# Editing an antibody Fv against adenylate kinase

The target is adenylate kinase from Lachnospiraceae, possibly a single domain of it.

Target sequence: MKQHIHIFGASGSGTTTIAQGICKKIGYQNFDSDNYFWLPTTDPFTMVRDRQECMRLIQNDFQSHNQWILSFSITGWGEMLLPLFDLVVFVYVPQDIRMERLKKREYERYGDRMLIGGDRYQKSLDFIEWASAYDLGTKNGRSLQKHEAWLKKVTCPVIRVDNRNLEESIQKVINAI

Starting Fv, numbered sequentially along each chain: VH: QVQLQQSGPELVRPGASVKMSCKASGYTFTDYYMHWVKQRPGQALEWIGMIFPENDLTTLNQKFRGKATLNVDKSSNTAYMQLSSLTSEDSAVYYCARDSDDDDYWGQGTTLTVSS VL: DIQMTQSPASLSASVGETVTITCRASENAYYDLTWYQQKQGKSPQLLVYNVNWLAEGVPSRFSGSGSGTQFSLKINSLQPEDFGGYFCQHTWSTPHTFGGGTKLEVK

Predicted starting complex, target first:
Amino acid sequence: MKQHIHIFGASGSGTTTIAQGICKKIGYQNFDSDNYFWLPTTDPFTMVRDRQECMRLIQNDFQSHNQWILSFSITGWGEMLLPLFDLVVFVYVPQDIRMERLKKREYERYGDRMLIGGDRYQKSLDFIEWASAYDLGTKNGRSLQKHEAWLKKVTCPVIRVDNRNLEESIQKVINAI
Amino acid sequence: QVQLQQSGPELVRPGASVKMSCKASGYTFTDYYMHWVKQRPGQALEWIGMIFPENDLTTLNQKFRGKATLNVDKSSNTAYMQLSSLTSEDSAVYYCARDSDDDDYWGQGTTLTVSS
Amino acid sequence: DIQMTQSPASLSASVGETVTITCRASENAYYDLTWYQQKQGKSPQLLVYNVNWLAEGVPSRFSGSGSGTQFSLKINSLQPEDFGGYFCQHTWSTPHTFGGGTKLEVK
Repeated sequence: MKQHIHIFGASGSGTTTIAQGICKKIGYQNFDSDNYFWLPTTDPFTMVRDRQECMRLIQNDFQSHNQWILSFSITGWGEMLLPLFDLVVFVYVPQDIRMERLKKREYERYGDRMLIGGDRYQKSLDFIEWASAYDLGTKNGRSLQKHEAWLKKVTCPVIRVDNRNLEESIQKVINAI
Repeated sequence: QVQLQQSGPELVRPGASVKMSCKASGYTFTDYYMHWVKQRPGQALEWIGMIFPENDLTTLNQKFRGKATLNVDKSSNTAYMQLSSLTSEDSAVYYCARDSDDDDYWGQGTTLTVSS
Repeated sequence: DIQMTQSPASLSASVGETVTITCRASENAYYDLTWYQQKQGKSPQLLVYNVNWLAEGVPSRFSGSGSGTQFSLKINSLQPEDFGGYFCQHTWSTPHTFGGGTKLEVK
């Protein structure tokens, strides 16, 4: 029985949604790595939290729960957490699907602010550009190359999920627990 | 141990071309971008470009288009940079560097002197 | 292209002093800001990445700060080994431009 699960992949691959669905079905606690990496500012995703503070916060949360799922990527900042995982889930979604999902979600979040003339126009464009670089690995942060390299270091069981269908993805992960 | 070993100093004439090398060891060569950086004496570093050895995906600084060509040889874990149509402006130390998260791995540098 | 303006270009200080080096980006570089140290005749060495994260083995007297377009490197209680060159670099977009550098010299 797996107790400490890491579900990660590109932005827009649905890692948080899969994790939330599993936690709802089996009662595990869901933790989102972005809540540790970023400071909680009025304009989110703009200020990076101090590394030691990231580790302190996430370890405190891990210690308070026996069974949990960490969603999102820790590549580049949380590699020391690797020994804690019992199961690793790598989610890959084709770029065109992933980018469609991200553009829709960005508009749902910001509306007309992300359009030409809006105060979020450039930031949303920059985010979409950043996310589109995942498969080619041309920007800092998450990339397919870094995730595949990181997976070579994992010693616990690894499963791969394509997340074309959310319920199938959730069940596939539950069957591995 | 990650190590990047660059080729030795070059003395060349204006108008010529030069090809320098960066041999990688201690890691999976095809998993990381290789970057190239120029530094003229007493001046700032300039990013030339990067290449991903797995598929030869190359991105160059616009300033170096037509000047620099990046290649790799996966069988020898070696990255190459060719500089063409050399002028005195190309006299510099050239570094290769592996794409770094929380570690840096730089070659020792190759000194290029372009002298008439 | 994002241009990095680094200041000061040179700085004289004594052992034990605290110094601050700054970089300003012409456009938002978000958190993709790196600091290097370079001793004369040597390759650059990573000091700080992601604005404020110290590289392995870097003493805690080094600290980075900033966001967006303004960034700083602070060195508390300078040691003899801290004298040399310092460079910032952004990696948000290509080209990955460097600042002009700061030469830190003993007074």

All structures and changes in binding described here are computed, not measured.

## Variant 1

Heavy-chain Y33->L + L57->F + D102->R vs. the starting design, which is the first template: the predicted advantage goes to the template. There, heavy-chain Y33 hydrogen-bonds to the backbone of target L136, heavy-chain L57 packs against that same residue, and D102 in CDR-H3 forms a salt bridge with target R51.

The variant cannot be placed reliably. Leucine has no hydroxyl to offer, and arginine would put a positive charge near R51. Either could contribute, but the edits are not tested separately.

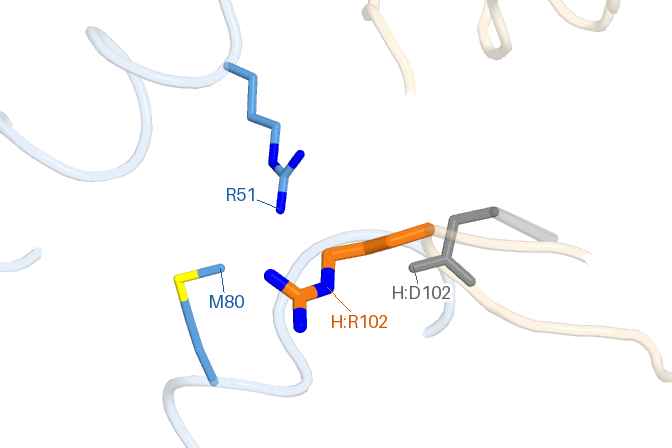
Heavy-chain D102->R near target R51 and M80, with the old side chain in gray, the new one in orange and target residues in blue. Here and below, any dashes link polar atoms that lie close in one sampled model; the text follows the consensus of the predictions, so the two can differ.

## Variant 2

Binding is evaluated for heavy-chain M50->N + light-chain N50->Y + W92->N, and the set is predicted to hurt it. In the template, heavy-chain M50 and light-chain N50 only graze target T138 and F37, respectively, while W92 in CDR-L3 packs against target W130.

No dependable pose emerges. Trading a broad aromatic ring for a small amide is a plausible cause, though the other edits may share the cost.

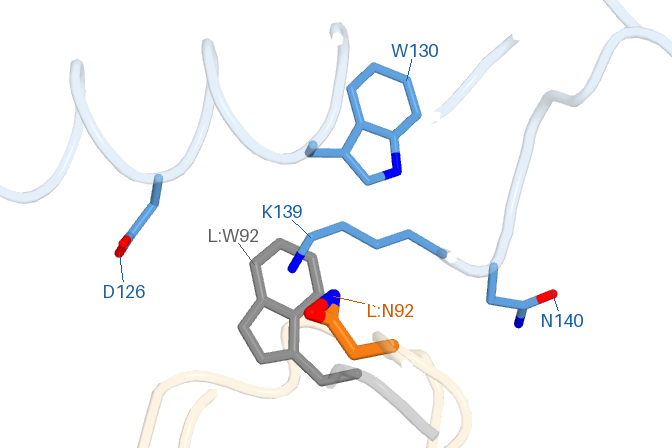
Light-chain W92->N with target D126, W130, K139 and N140.

## Variant 3

Heavy-chain L57->I + light-chain S93->Q + H96->A is expected to raise affinity for the target. In CDR-L3, Q93 packs against target K139, which the shorter serine hardly reached. A96 brushes target N140, where histidine had no steady contact. Heavy-chain I57 loosens the contact with target L136, while heavy-chain Y33 gains packing on target K146.

Longer reach at 93 and less bulk at 96 may help the loops settle, but no single edit can be credited. This variant becomes the template.

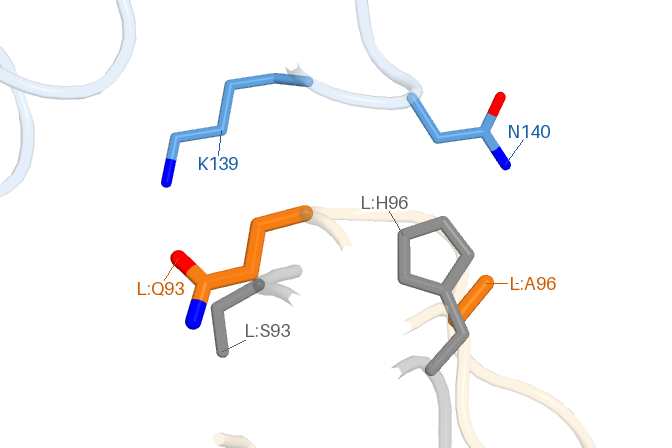
Light-chain S93->Q + H96->A with target K139 and N140.

## Variant 4

Swapped into the template, heavy-chain D101->L + light-chain N50->Q + N52->H severely impairs predicted binding. Heavy-chain D101 lies against target G76, close to the like charge of target E79. The CDR-L2 asparagines touch the target lightly, N50 at F37 and G76, and N52 at V48 and D50.

Removing the charge repulsion might seem helpful, yet the variant has no convincing placement. Larger side chains may crowd this region, though the contacts do not settle the cause.

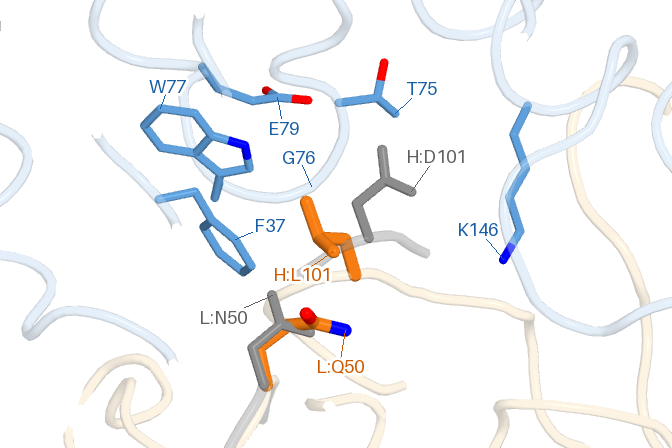
Heavy-chain D101->L + light-chain N50->Q, overlaid on the template's pose, with target F37, T75, G76, W77, E79 and K146.

## Variant 5

Taken together, heavy-chain N55->D + T59->S + D99->N appears to strongly disfavor binding in the prediction. N55 and T59 in CDR-H2 only skim target Q145 and T138, whereas D99 in CDR-H3 forms a salt bridge with target K146.

The variant's pose is uncertain. Asparagine keeps the shape of aspartate but lacks its charge, so the lost ion pair is a reasonable suspect among these edits.

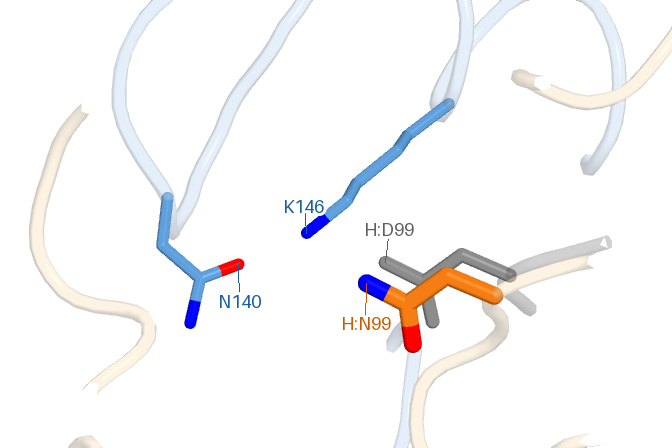
Heavy-chain D99->N with target N140 and K146.

## Variant 6

Light-chain W92->Y vs. the template: a large predicted advantage to the template. The tryptophan packs against W130 on a target helix, and with tyrosine the complex has no trustworthy pose. This single edit suggests that a smaller ring with a hydroxyl cannot stand in for tryptophan's broad indole surface.

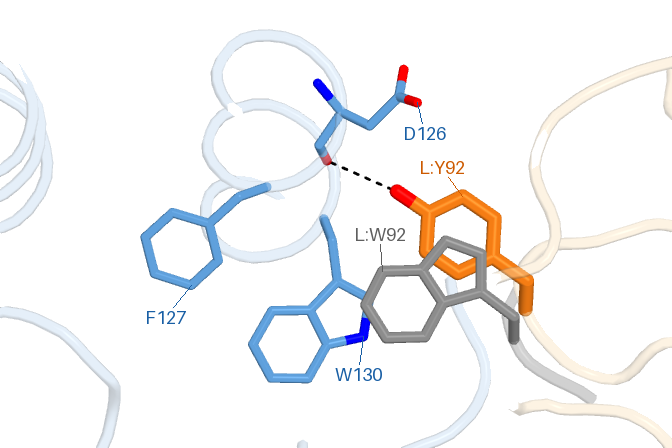
Light-chain W92->Y with target D126, F127 and W130.

## Variant 7

Binding is evaluated for light-chain W92->F, which is predicted to hurt it greatly. Again, a defined contact with target W130 gives way to an unresolved pose. Phenylalanine has no hydroxyl, so tyrosine's polar group cannot be the whole explanation for variant 6. The size and shape of the indole probably matter.

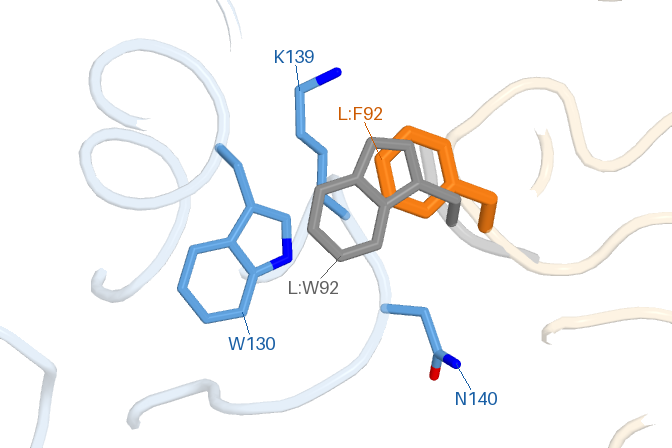
Light-chain W92->F with target W130, K139 and N140.

## Variant 8

Light-chain Y31->A is expected to raise affinity substantially. The CDR-L1 tyrosine packs against target F37, W38 and V48, and alanine keeps the contacts with F37 and W38. Other light-chain residues now engage: V51 packs against target V48, N52 hydrogen-bonds to its backbone, and framework S67 meets target T46.

The tyrosine ring seems to have held this target loop away from the light chain. A methyl group preserves nonpolar contact while allowing a closer approach. This variant becomes the template.

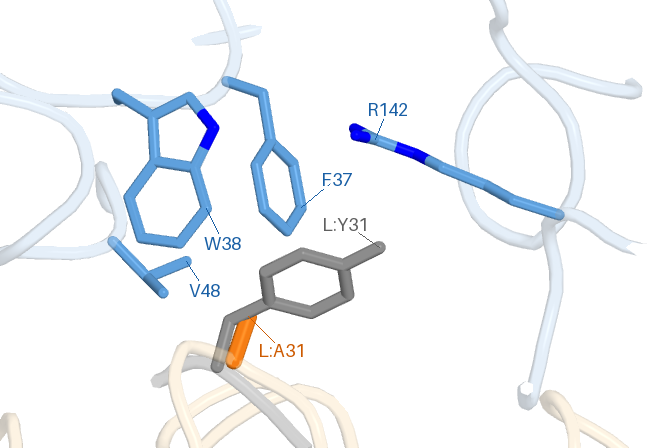
Light-chain Y31->A with target F37, W38, V48 and R142.

## Variant 9

Swapped into the template, light-chain Y30->V + V51->M + W53->E sharply impairs modelled binding. Y30 only brushes target W38 and F45, and V51 rests on target V48. W53 in CDR-L2 nestles among target F37, V48, R51, C54 and W77 and hydrogen-bonds to the backbone of R49.

The variant finds no reliable pose. Glutamate seems a poor match for this largely nonpolar pocket, even with R51 nearby, though the other edits may also contribute.

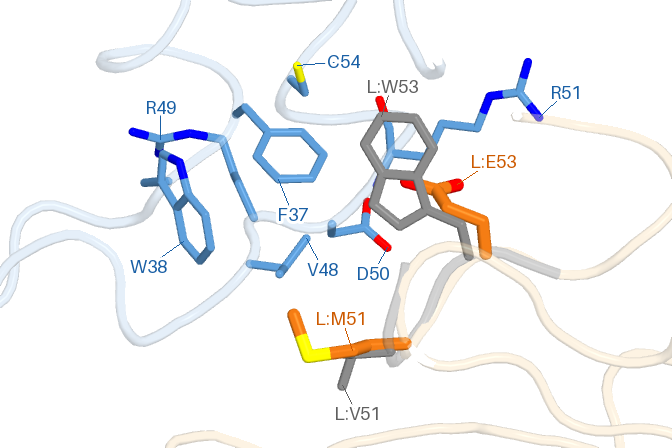
Light-chain W53->E + V51->M, overlaid on the template's pose, with target F37, W38, V48, R49, D50, R51 and C54.

## Variant 10

Taken on its own, heavy-chain Y33->H appears to disfavor binding in the prediction. In the current template, this CDR-H1 tyrosine hydrogen-bonds to the backbone of target G137 and packs against K146. Histidine makes only a glancing contact with G137, probably because it is too short to serve both roles.

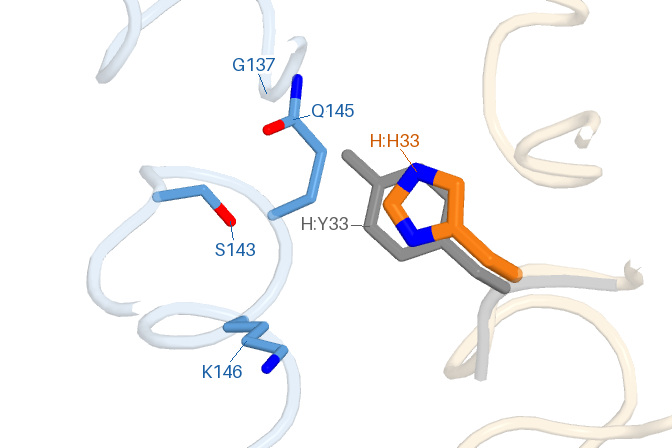
Heavy-chain Y33->H with target G137, S143, Q145 and K146.

## Variant 11

Heavy-chain I57->E vs. the template: the predicted advantage stays with the template. The CDR-H2 isoleucine now packs against target Q145. Glutamate hydrogen-bonds to Q145 instead, and light-chain Q93 gains a hydrogen bond and packing with target K139.

The added contacts do not explain the decline. One possibility is that they fail to repay the cost of drawing a charged group out of water.

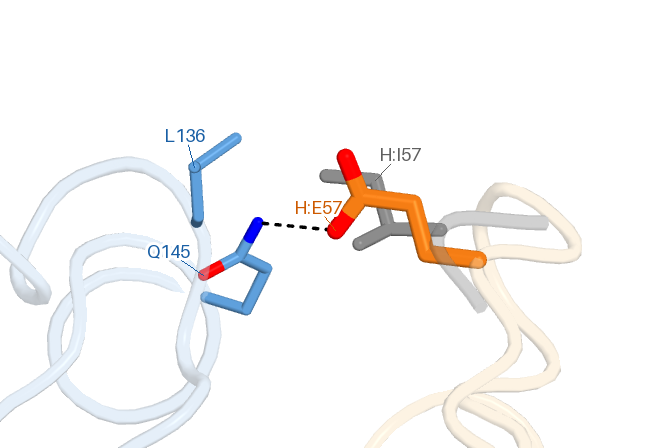
Heavy-chain I57->E with target L136 and Q145.

## Variant 12

Binding is evaluated for light-chain Y49->Q, and the edit is predicted to hurt it. This framework tyrosine hydrogen-bonds to target R51, whereas glutamine merely grazes target G76. Light-chain V51 also loses its packing on target V48. The rigid ring probably holds its hydroxyl at a distance that a shorter, flexible amide cannot match.

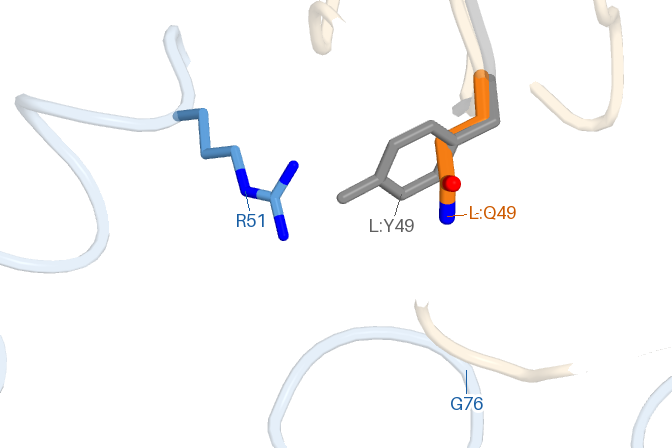
Light-chain Y49->Q with target R51 and G76.

## Variant 13

Light-chain W53->Y is expected to lower affinity a great deal. The template's tryptophan fills the pocket lined by target F37, V48, R51, C54 and W77, while the tyrosine variant cannot be docked with confidence. A smaller ring likely fills less of the pocket, and its hydroxyl may be misplaced for the bond to the target R49 backbone.

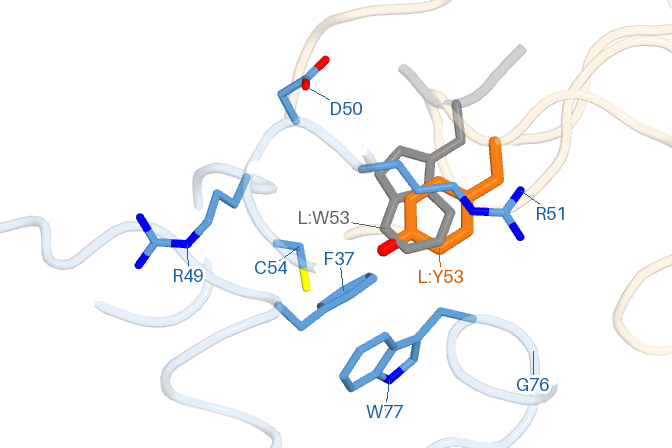
Light-chain W53->Y with target F37, R49, D50, R51, C54, G76 and W77.

## Variant 14

Swapped into the template, light-chain W53->M badly impairs predicted binding. The placement in the same pocket is again uncertain. Methionine is nonpolar and flexible, but has neither a flat ring nor an NH to donate to the target R49 backbone. Together with variant 13, this suggests that the pocket needs tryptophan's combination of shape and hydrogen bonding.

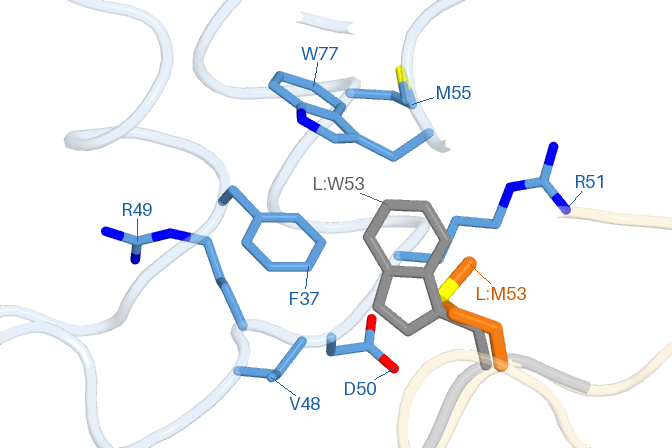
Light-chain W53->M, overlaid on the template's pose, with target F37, V48, R49, D50, R51, M55 and W77.

## Variant 15

As a set, heavy-chain Y32->W + F52->L + light-chain T91->G appears to strongly disfavor computed binding. Heavy-chain W32 packs against target A149, giving up tyrosine's hydrogen bond to K153. Heavy-chain L52 still contacts target Q145, but light-chain G91 loses threonine's hydrogen bond to target N140.

Nearby heavy-chain contacts shift too. D31 gains a backbone hydrogen bond to target Q145 and packing on K152. Y33 moves its hydrogen bond from the target G137 backbone to that of L136. Both Y33's packing and D99's salt bridge with target K146 disappear. The losses seem to outweigh the gains, with no one edit clearly responsible.

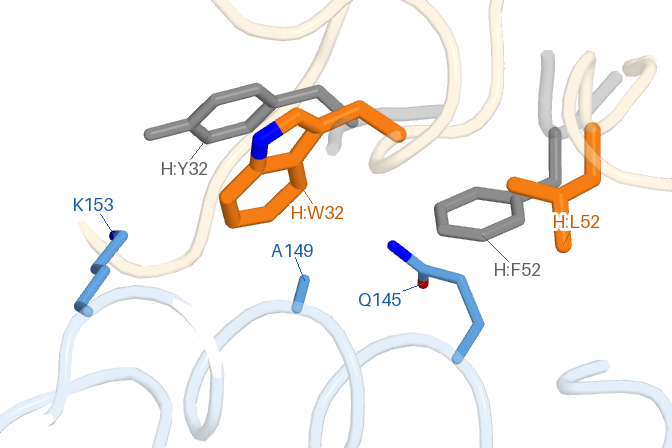
Heavy-chain Y32->W + F52->L with target Q145, A149 and K153.

## Variant 16

Heavy-chain F52->E + light-chain A31->I + T94->S vs. the template: the prediction heavily favors the template. Heavy-chain F52 packs against target Q145, light-chain A31 sits against target F37 and W38, and light-chain T94 lightly touches target T138.

No credible pose results. Isoleucine may bring back crowding at 31, and glutamate removes an aromatic surface at 52, but these effects cannot be separated.

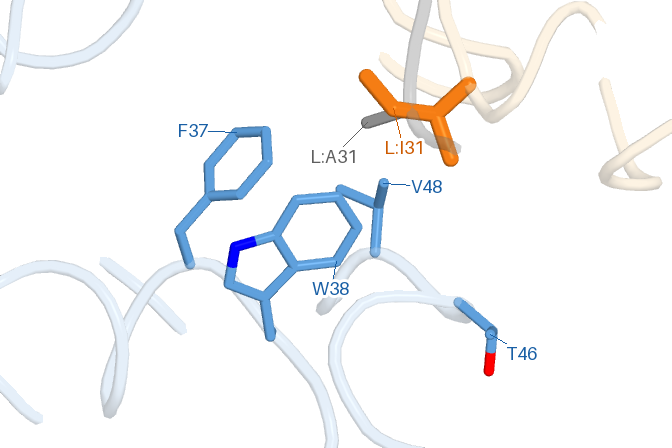
Light-chain A31->I with target F37, W38, T46 and V48.

## Variant 17

Binding is evaluated for light-chain A31->Y + W92->Q + T94->H, which is predicted to hurt it severely. The edits restore the bulky ring beside target F37 and W38, remove the indole from target W130, and enlarge a residue that just reaches target T138.

The pose is unresolved. The outcome agrees with the earlier single edits at 31 and 92, and leaves the effect of H94 unknown.

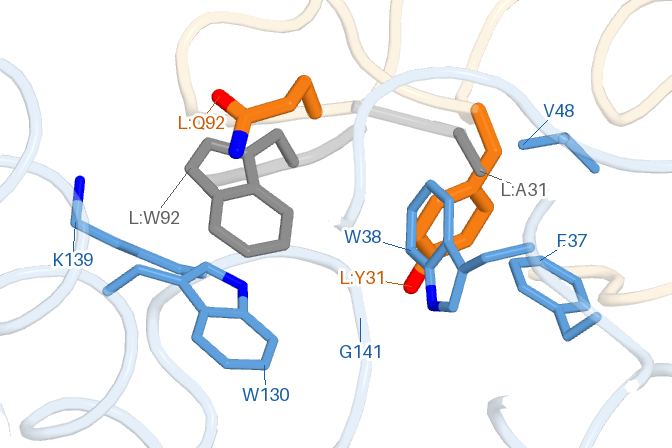
Light-chain A31->Y + W92->Q with target F37, W38, V48, W130, K139 and G141.

## The final design

The best design is variant 8, which carries heavy-chain L57->I + light-chain Y31->A + S93->Q + H96->A. It is predicted to bind far better than the starting Fv, and its modelled interface is moderately confident.

Final sequence: VH: QVQLQQSGPELVRPGASVKMSCKASGYTFTDYYMHWVKQRPGQALEWIGMIFPENDITTLNQKFRGKATLNVDKSSNTAYMQLSSLTSEDSAVYYCARDSDDDDYWGQGTTLTVSS VL: DIQMTQSPASLSASVGETVTITCRASENAYADLTWYQQKQGKSPQLLVYNVNWLAEGVPSRFSGSGSGTQFSLKINSLQPEDFGGYFCQHTWQTPATFGGGTKLEVK

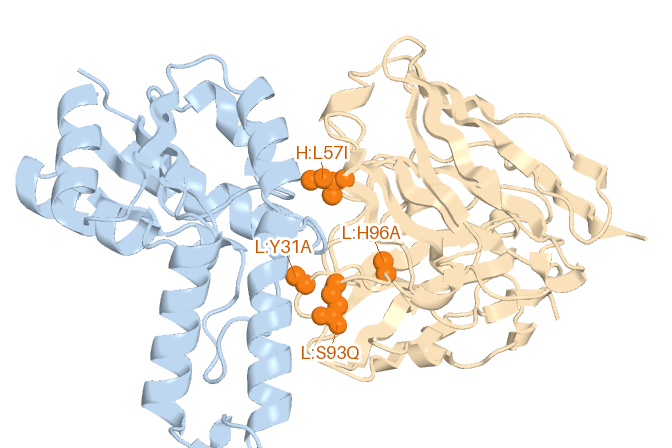
The whole final complex, with the target in pale blue, the binder in pale orange and side chains that differ from the start as orange spheres.

## What this target wants from a binder

The predictions favor tryptophan at light-chain 53, in the pocket around target F37, V48, R51, C54 and W77, and at light-chain 92, against target W130. Even other aromatic residues fare much worse in these places. At light-chain 31 the predictions favor a small side chain, with alanine letting neighboring residues close in on target T46 and V48.

Single edits also support tyrosine at heavy-chain 33, reaching target G137 and K146, and at light-chain 49, reaching target R51. At heavy-chain 57, nonpolar isoleucine is preferred to glutamate beside target Q145.

Other support is less direct, coming from grouped edits or from modelled contacts alone. Heavy-chain D99 pairs with target K146, and heavy-chain D31 and E54 with K152, so acidic side chains appear to suit this lysine-rich helix. Heavy-chain Y32 and light-chain T91 supply hydrogen bonds to target K153 and N140, and heavy-chain F52 packs against Q145.

The predictions argue against shrinking either tryptophan, shortening the tyrosines at heavy-chain 33 and light-chain 49, or adding bulk at light-chain 31. They also caution that an extra hydrogen bond does not always raise predicted affinity.